# Nanobody design against an HTH crp-type domain-containing protein

The target is an HTH crp-type domain-containing protein from Eubacteriales.

Target sequence: MLNIVSMKNISLTQKIEFTSKRTTREKLLAYLATEAKKSGSSHFCIPFNRQELADYLSVERSAMSAELSKLRDDGVLKFHKNQFDLL

Starting nanobody, numbered sequentially along the chain: QVQLVESGGGLVQAGGSLRLSCAASGNLGFFNIMGWYRQTPGSQRELVATIVSYDGDYAGNTNYVDSVKGRFTISGDNAKNTVYLQMSSLKPEDTAVYYCNLRSVPSDGGPVEKYWGQGTQVTVSS

Backbone model:
Amino acid sequence: MLNIVSMKNISLTQKIEFTSKRTTREKLLAYLATEAKKSGSSHFCIPFNRQELADYLSVERSAMSAELSKLRDDGVLKFHKNQFDLL
Amino acid sequence: QVQLVESGGGLVQAGGSLRLSCAASGNLGFFNIMGWYRQTPGSQRELVATIVSYDGDYAGNTNYVDSVKGRFTISGDNAKNTVYLQMSSLKPEDTAVYYCNLRSVPSDGGPVEKYWGQGTQVTVSS
Repeated sequence: MLNIVSMKNISLTQKIEFTSKRTTREKLLAYLATEAKKSGSSHFCIPFNRQELADYLSVERSAMSAELSKLRDDGVLKFHKNQFDLL
Repeated sequence: QVQLVESGGGLVQAGGSLRLSCAASGNLGFFNIMGWYRQTPGSQRELVATIVSYDGDYAGNTNYVDSVKGRFTISGDNAKNTVYLQMSSLKPEDTAVYYCNLRSVPSDGGPVEKYWGQGTQVTVSS
């Protein structure tokens, strides 16, 4: 029980650090890099649709979608629905 | 402006080892993908390995081409902005010019900046 609360508190602290001082692009890439590392693969799925991800990162969905498109067009990532590749 | 300088190439017998270094100078973005590509004459550059640097830390995600998995290891030194490729169990088909590559992502929403090093020759004799 105590470990579950401690893990949730750590996650909330990480989310606060995610959202407090960074641009939409920085928040998005920090999240995706963390998820790629957790999965152990450059190809991975996330547990959010676009609106849920924007809410989680505390960013505007339209700004996040624009950044995703720029990063894809520049060859940094690919995506389809909730599937991502860091290239 | 960023410059990449490769070092550590040379001639080695099959089964041997080499360690390549790529030192980056200049102002890097907050999110960088550094890596190694290799090229033989008449062919396109082939990806070898990449590592993600995030917020100045090279403890990020790594990726390898299948032909080098288990033989090559990419790593980074955060303090020196340097990426290493440890190459072991070298084979003659690993003979190539090895190029360091950086894709540096600026935080301001600008386009990703792409840089290449000058290349370092690796020759594996049988």

All structures and outcomes here come from computational prediction, not from experiment.

## The CDR3 and CDR2 loops

Problem: What does P106D, in the binder's CDR3, do to the starting design, our first incumbent?

Solution: The mutant ranks lower. P106 makes a backbone hydrogen bond to target R25, whereas with aspartate the binder cannot be placed reliably. Proline's ring restricts the backbone and may hold the loop in shape for that bond.

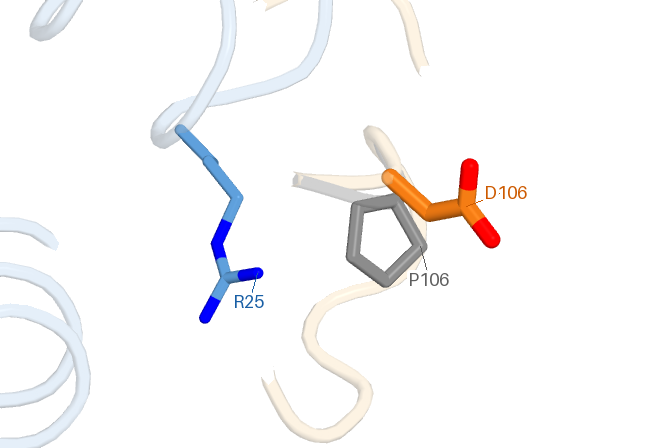
P106D near target R25, with the old side chain in gray, the new one in orange and target residues in blue. The close-ups each come from a single predicted structure, whose polar contacts are dashed; some don't hold up in repeat predictions, and the text doesn't count them.

Problem: How does V105N, one position earlier, fare?

Solution: It is predicted to diminish binding sharply. V105 rests against target R25, and the mutant has no dependable bound arrangement. Arginine has a hydrocarbon stem beneath its charged tip, which plausibly suits valine better than a polar amide.

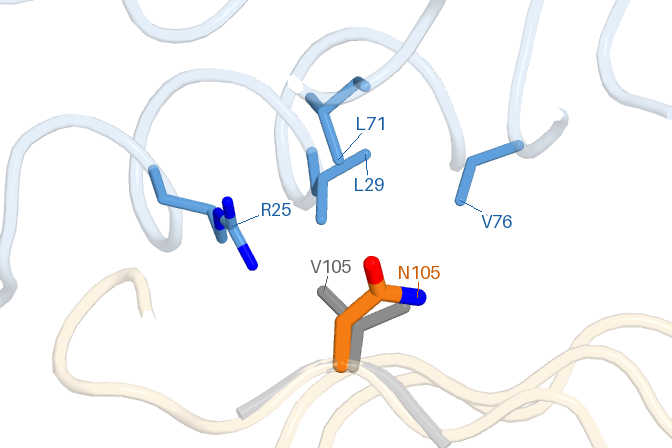
V105N with target R25, L29, L71 and V76.

Problem: Does it matter if D55N removes a negative charge from CDR2?

Solution: The ranking hardly moves, and the incumbent stays. Neither side chain keeps a steady contact with the target, although binder F31 gains one with target V76. The charge seems to contribute little.

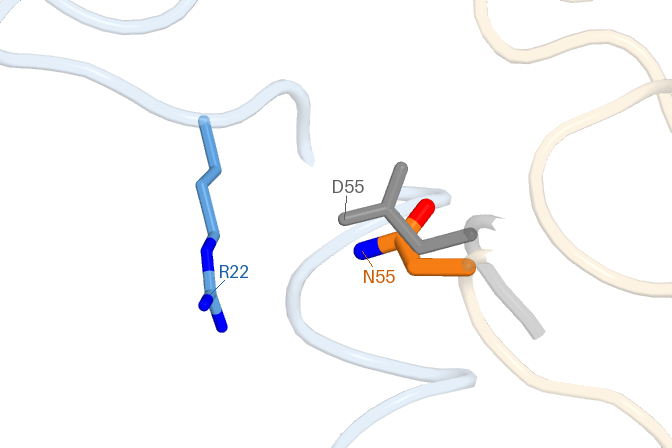
D55N beside target R22.

Problem: Back in CDR3, what follows from V112N?

Solution: This mutant ranks far lower. V112 lies against target D74 and V76 and hydrogen-bonds to D74 through a backbone link. Asparagine leaves the binder's placement uncertain, perhaps because it cannot supply valine's compact nonpolar surface.

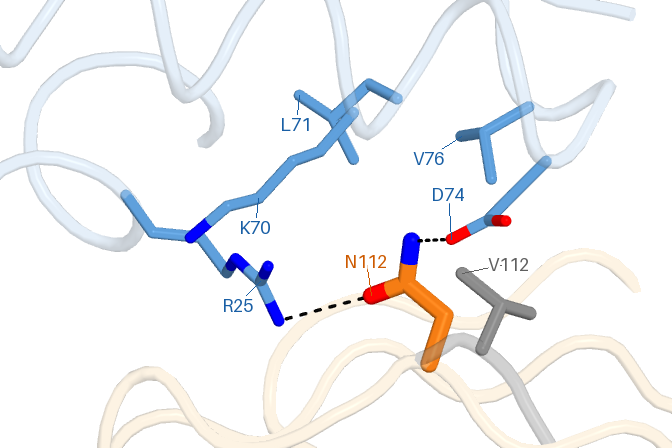
V112N among target R25, K70, L71, D74 and V76.

Problem: What happens when S107W puts a large aromatic side chain in CDR3?

Solution: Predicted binding falls steeply. S107 sits against target E26 and makes a backbone hydrogen bond to T23. No trustworthy complex emerges with tryptophan, which may be too bulky where the loop runs so close to the target.

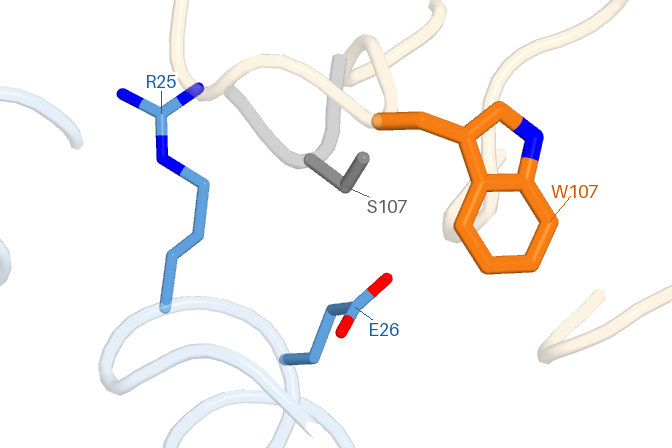
S107W, laid onto the earlier design's pose, with target R25 and E26.

Problem: And what of an aromatic ring at position 112, through V112Y?

Solution: It ranks far below the incumbent. Valine's contacts with target D74 and V76 again give way to an uncertain placement. Taken with asparagine, this suggests that the site prefers a side chain that is both small and nonpolar.

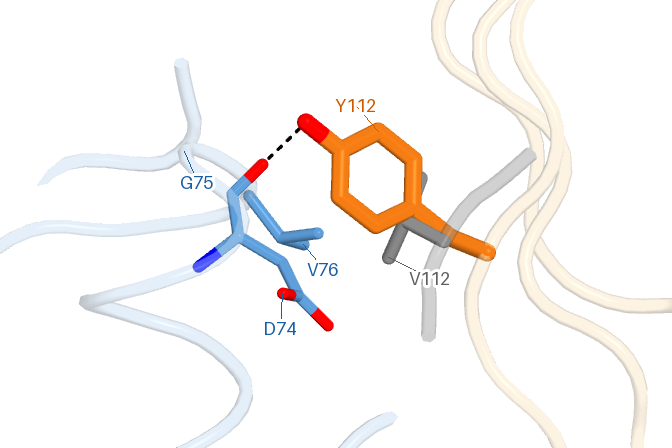
V112Y with target D74, G75 and V76.

## CDR1 and the first half of CDR3

Problem: F31Y adds a hydroxyl to a CDR1 ring. What is the effect?

Solution: The change is predicted to boost binding greatly, and this mutant becomes the incumbent. Both rings lean on target L29, so the contact differences lie elsewhere. Binder N63, in the framework, gains a hydrogen bond to the backbone of target L86, and binder V105 reaches target V76. Meanwhile, binder R103 loses its bond to the L87 backbone, and binder V112 loses touch with V76. The binder may settle slightly differently, but these exchanges do not clearly explain so large a gain.

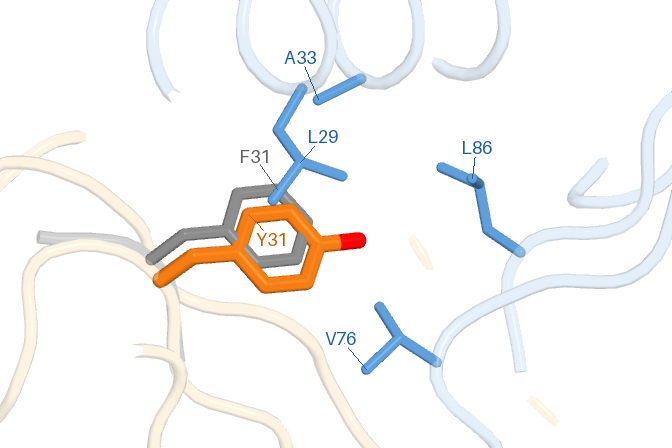
F31Y with target L29, A33, V76 and L86.

Problem: How does V105L, which lengthens a nonpolar CDR3 side chain, compare?

Solution: It ranks much lower. V105 now touches both R25 and V76 of the target, while leucine keeps only V76. Binder N63 also loses its hydrogen bonds to target S42 and the L86 backbone. Since both asparagine and leucine do poorly, valine's particular size and shape probably matter along with its nonpolar character.

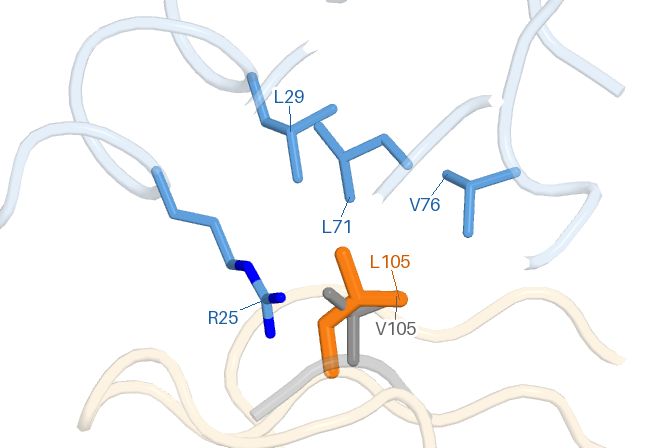
V105L with target R25, L29, L71 and V76.

Problem: What does R103N, near the base of CDR3, bring?

Solution: It is predicted to diminish binding. R103 hydrogen-bonds to the backbone of target G75, whereas asparagine holds no lasting contact, presumably for lack of reach. Binder Y31 gains contact with target L86 and a hydrogen bond to the L87 backbone, but binder N63 loses its bond to L86.

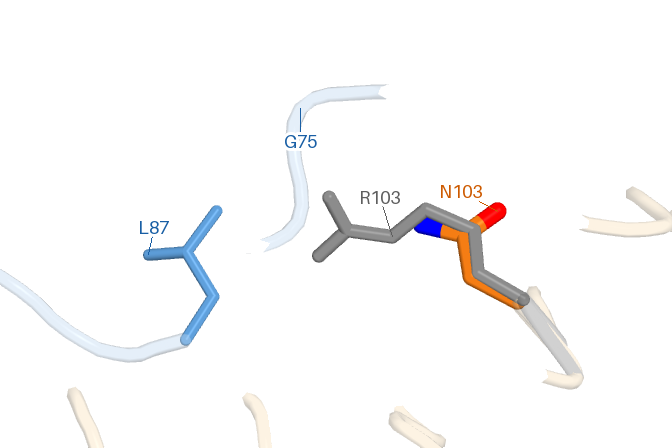
R103N with target G75 and L87.

## CDR2 and further CDR3 positions

Problem: Y54I exchanges a CDR2 ring for a branched aliphatic side chain. Where does it rank?

Solution: It ranks higher and takes over as incumbent, with F31Y retained. Y54 presses against target A30, while isoleucine only grazes L29, A30 and A33 on that helix. Binder A59 gains a backbone hydrogen bond to target K37, and binder R103 recovers its bond to the L87 backbone. Against that, binder F30 loses contact with target R25 and L29, and binder I33 with L87. A smaller side chain may let neighbouring residues seat better, although the evidence is mixed.

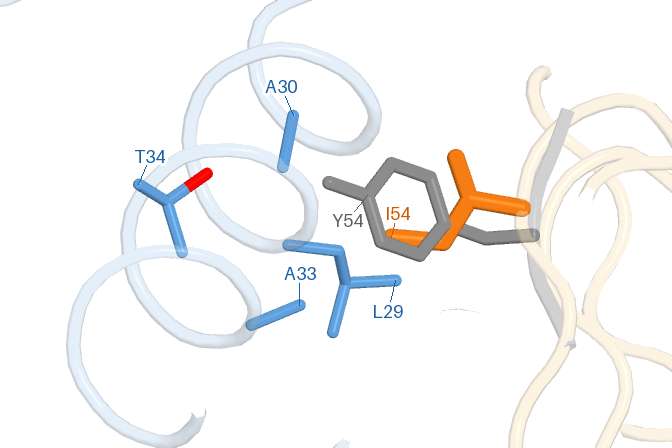
Y54I with target L29, A30, A33 and T34.

Problem: Does P111A, which removes a CDR3 proline, make a difference?

Solution: Predicted binding is essentially unchanged, so the mutant is not adopted. Proline and alanine both merely brush target D74. This position appears not to need the ring.

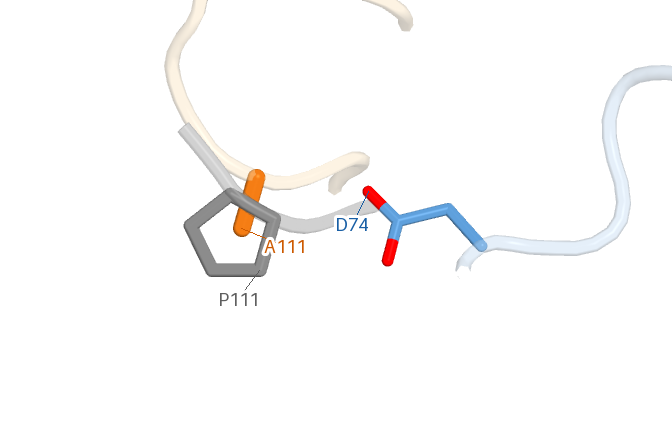
P111A beside target D74.

Problem: What about the combination D55W+P111A, in CDR2 and CDR3?

Solution: The pair is predicted to boost binding, and both changes join F31Y and Y54I in the incumbent. D55 only skims target R22, but tryptophan spreads across R22, E26 and A30 and hydrogen-bonds to E26. Its broad ring can cover nonpolar surface while offering an NH donor. Binder F30 regains target R25 and L29, and binder N61 gains a hydrogen bond to the K37 backbone. A111 still just brushes target D74. Because P111A alone is neutral on the same background, D55W is the likely source of the gain.

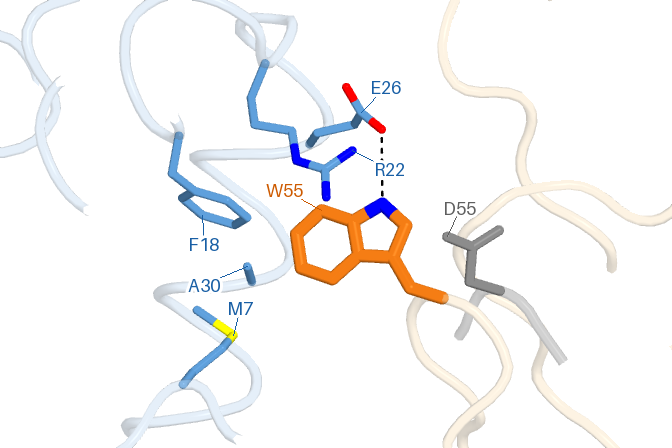
D55W with target M7, F18, R22, E26 and A30.

Problem: What results when V105D introduces a negative charge into CDR3?

Solution: The mutant drops far down the ranking. Valine's contact with target R25 is replaced by no credible bound arrangement. One might expect aspartate to pair with arginine, but all the changes tried here suggest a need for a closely fitting nonpolar group.

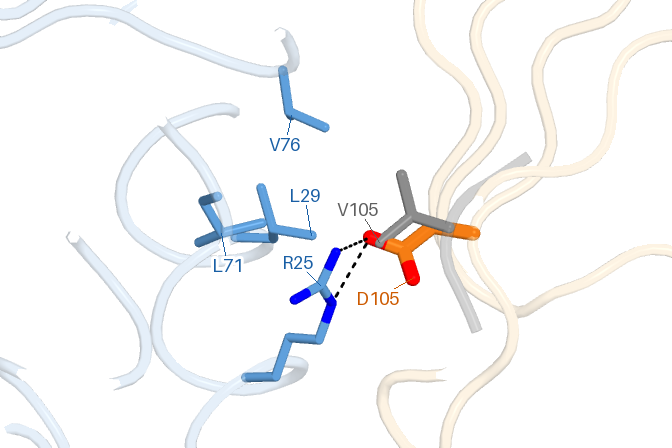
V105D with target R25, L29, L71 and V76.

Problem: How does trimming a carbon from CDR2 with I54V turn out?

Solution: It ranks about level, and I54 stays. Isoleucine now lightly touches target A33, and valine lightly touches A30 and A33. Binder V112 loses contact with target V76 at no evident cost. Either modest aliphatic side chain seems adequate at position 54.

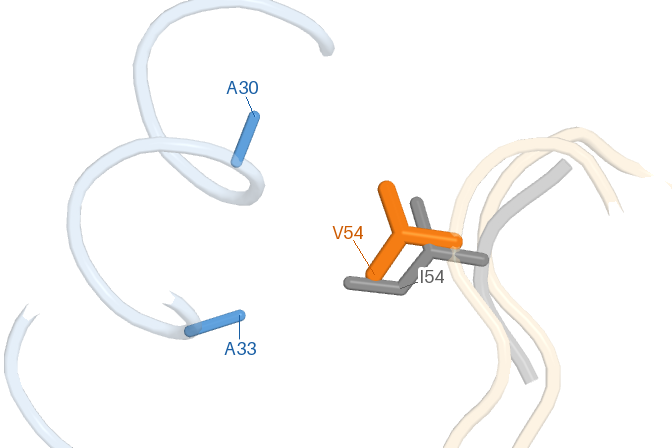
I54V with target A30 and A33.

## The CDR1 loop

Problem: What does F30K, trading a ring for a positive charge, do?

Solution: It is predicted to diminish binding severely. F30 covers target R25, E26 and L29, while lysine offers only a salt bridge to E26. Binder W55 loses both its hydrogen bond and its packing with E26, and binder N61 slips off target A36. The ion pair apparently cannot replace the ring's broad coverage, and it may draw E26 away from the tryptophan.

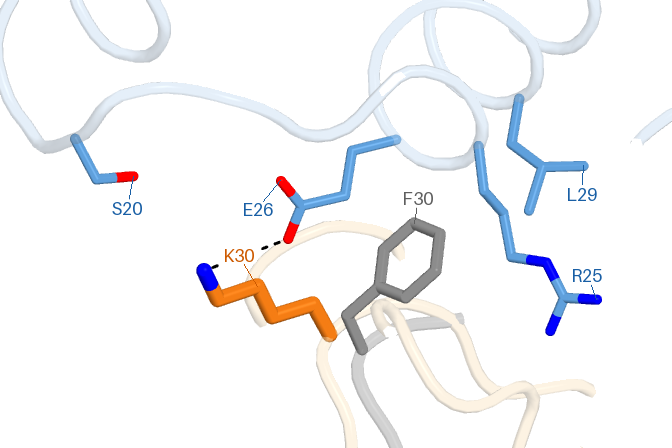
F30K with target S20, R25, E26 and L29.

Problem: How does the flexible side chain of Y31M compare next door?

Solution: The mutant ranks lower, leaving the incumbent in place. Methionine keeps tyrosine's contact with target L29 and adds L86. However, binder N61 loses contact with target A36 and its hydrogen bond to the K37 backbone. Tyrosine outranks both phenylalanine and methionine, so a rigid ring with a polar tip may help position the rest of the binder.

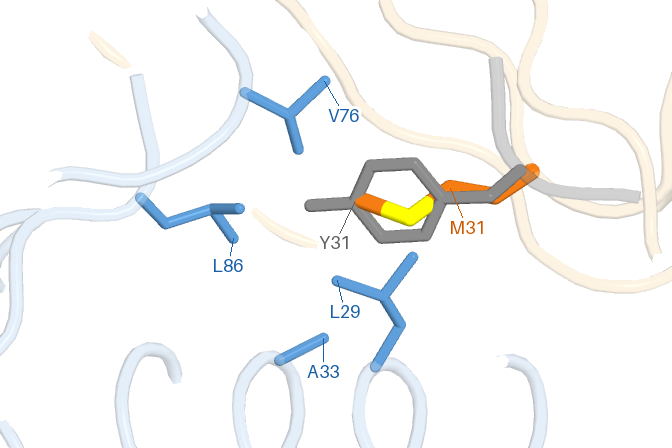
Y31M with target L29, A33, V76 and L86.

## The whole interface

The best design carries F31Y+Y54I+D55W+P111A. It ranks far higher than the starting nanobody, and its interface is predicted with confidence.

Final sequence: QVQLVESGGGLVQAGGSLRLSCAASGNLGFYNIMGWYRQTPGSQRELVATIVSIWGDYAGNTNYVDSVKGRFTISGDNAKNTVYLQMSSLKPEDTAVYYCNLRSVPSDGGAVEKYWGQGTQVTVSS

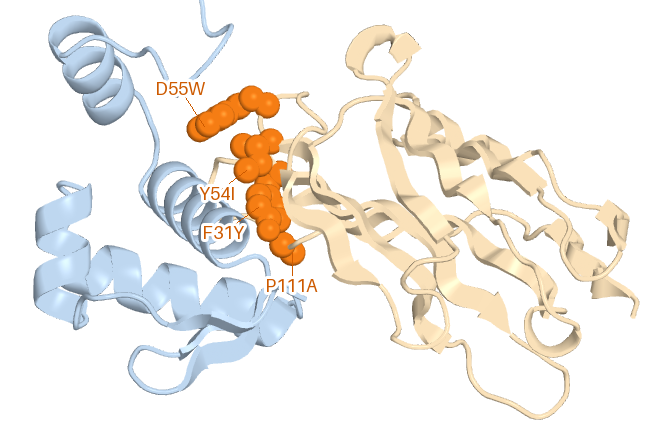
The final complex, with the target in pale blue, the binder in pale orange and the side chains that differ from the start as orange spheres.

The predictions favor aromatic coverage of the target helix bearing R25, E26, L29 and A30. On the binder, that means phenylalanine at 30, tyrosine at 31 and tryptophan at 55, with isoleucine or valine at 54. Further along the target, binder A59 and N61 hydrogen-bond to K37, though neither is varied here.

In the binder's CDR3, they favor valine at 105 against target R25 and at 112 against D74 and V76. They also favor proline at 106, small serine at 107, and arginine at 103 to reach the target backbone at G75 and L87. Binder P106, G109 and G110 all make backbone hydrogen bonds to target R25, which argues for preserving the loop's shape. Position 111 accepts proline or alanine.

The changes to avoid, by these predictions, are polar or larger replacements for the two CDR3 valines, bulk at 107 and a shorter side chain at 103. Charges placed at binder positions 30, 105 or 106 also rank lower, even with an oppositely charged target residue close by.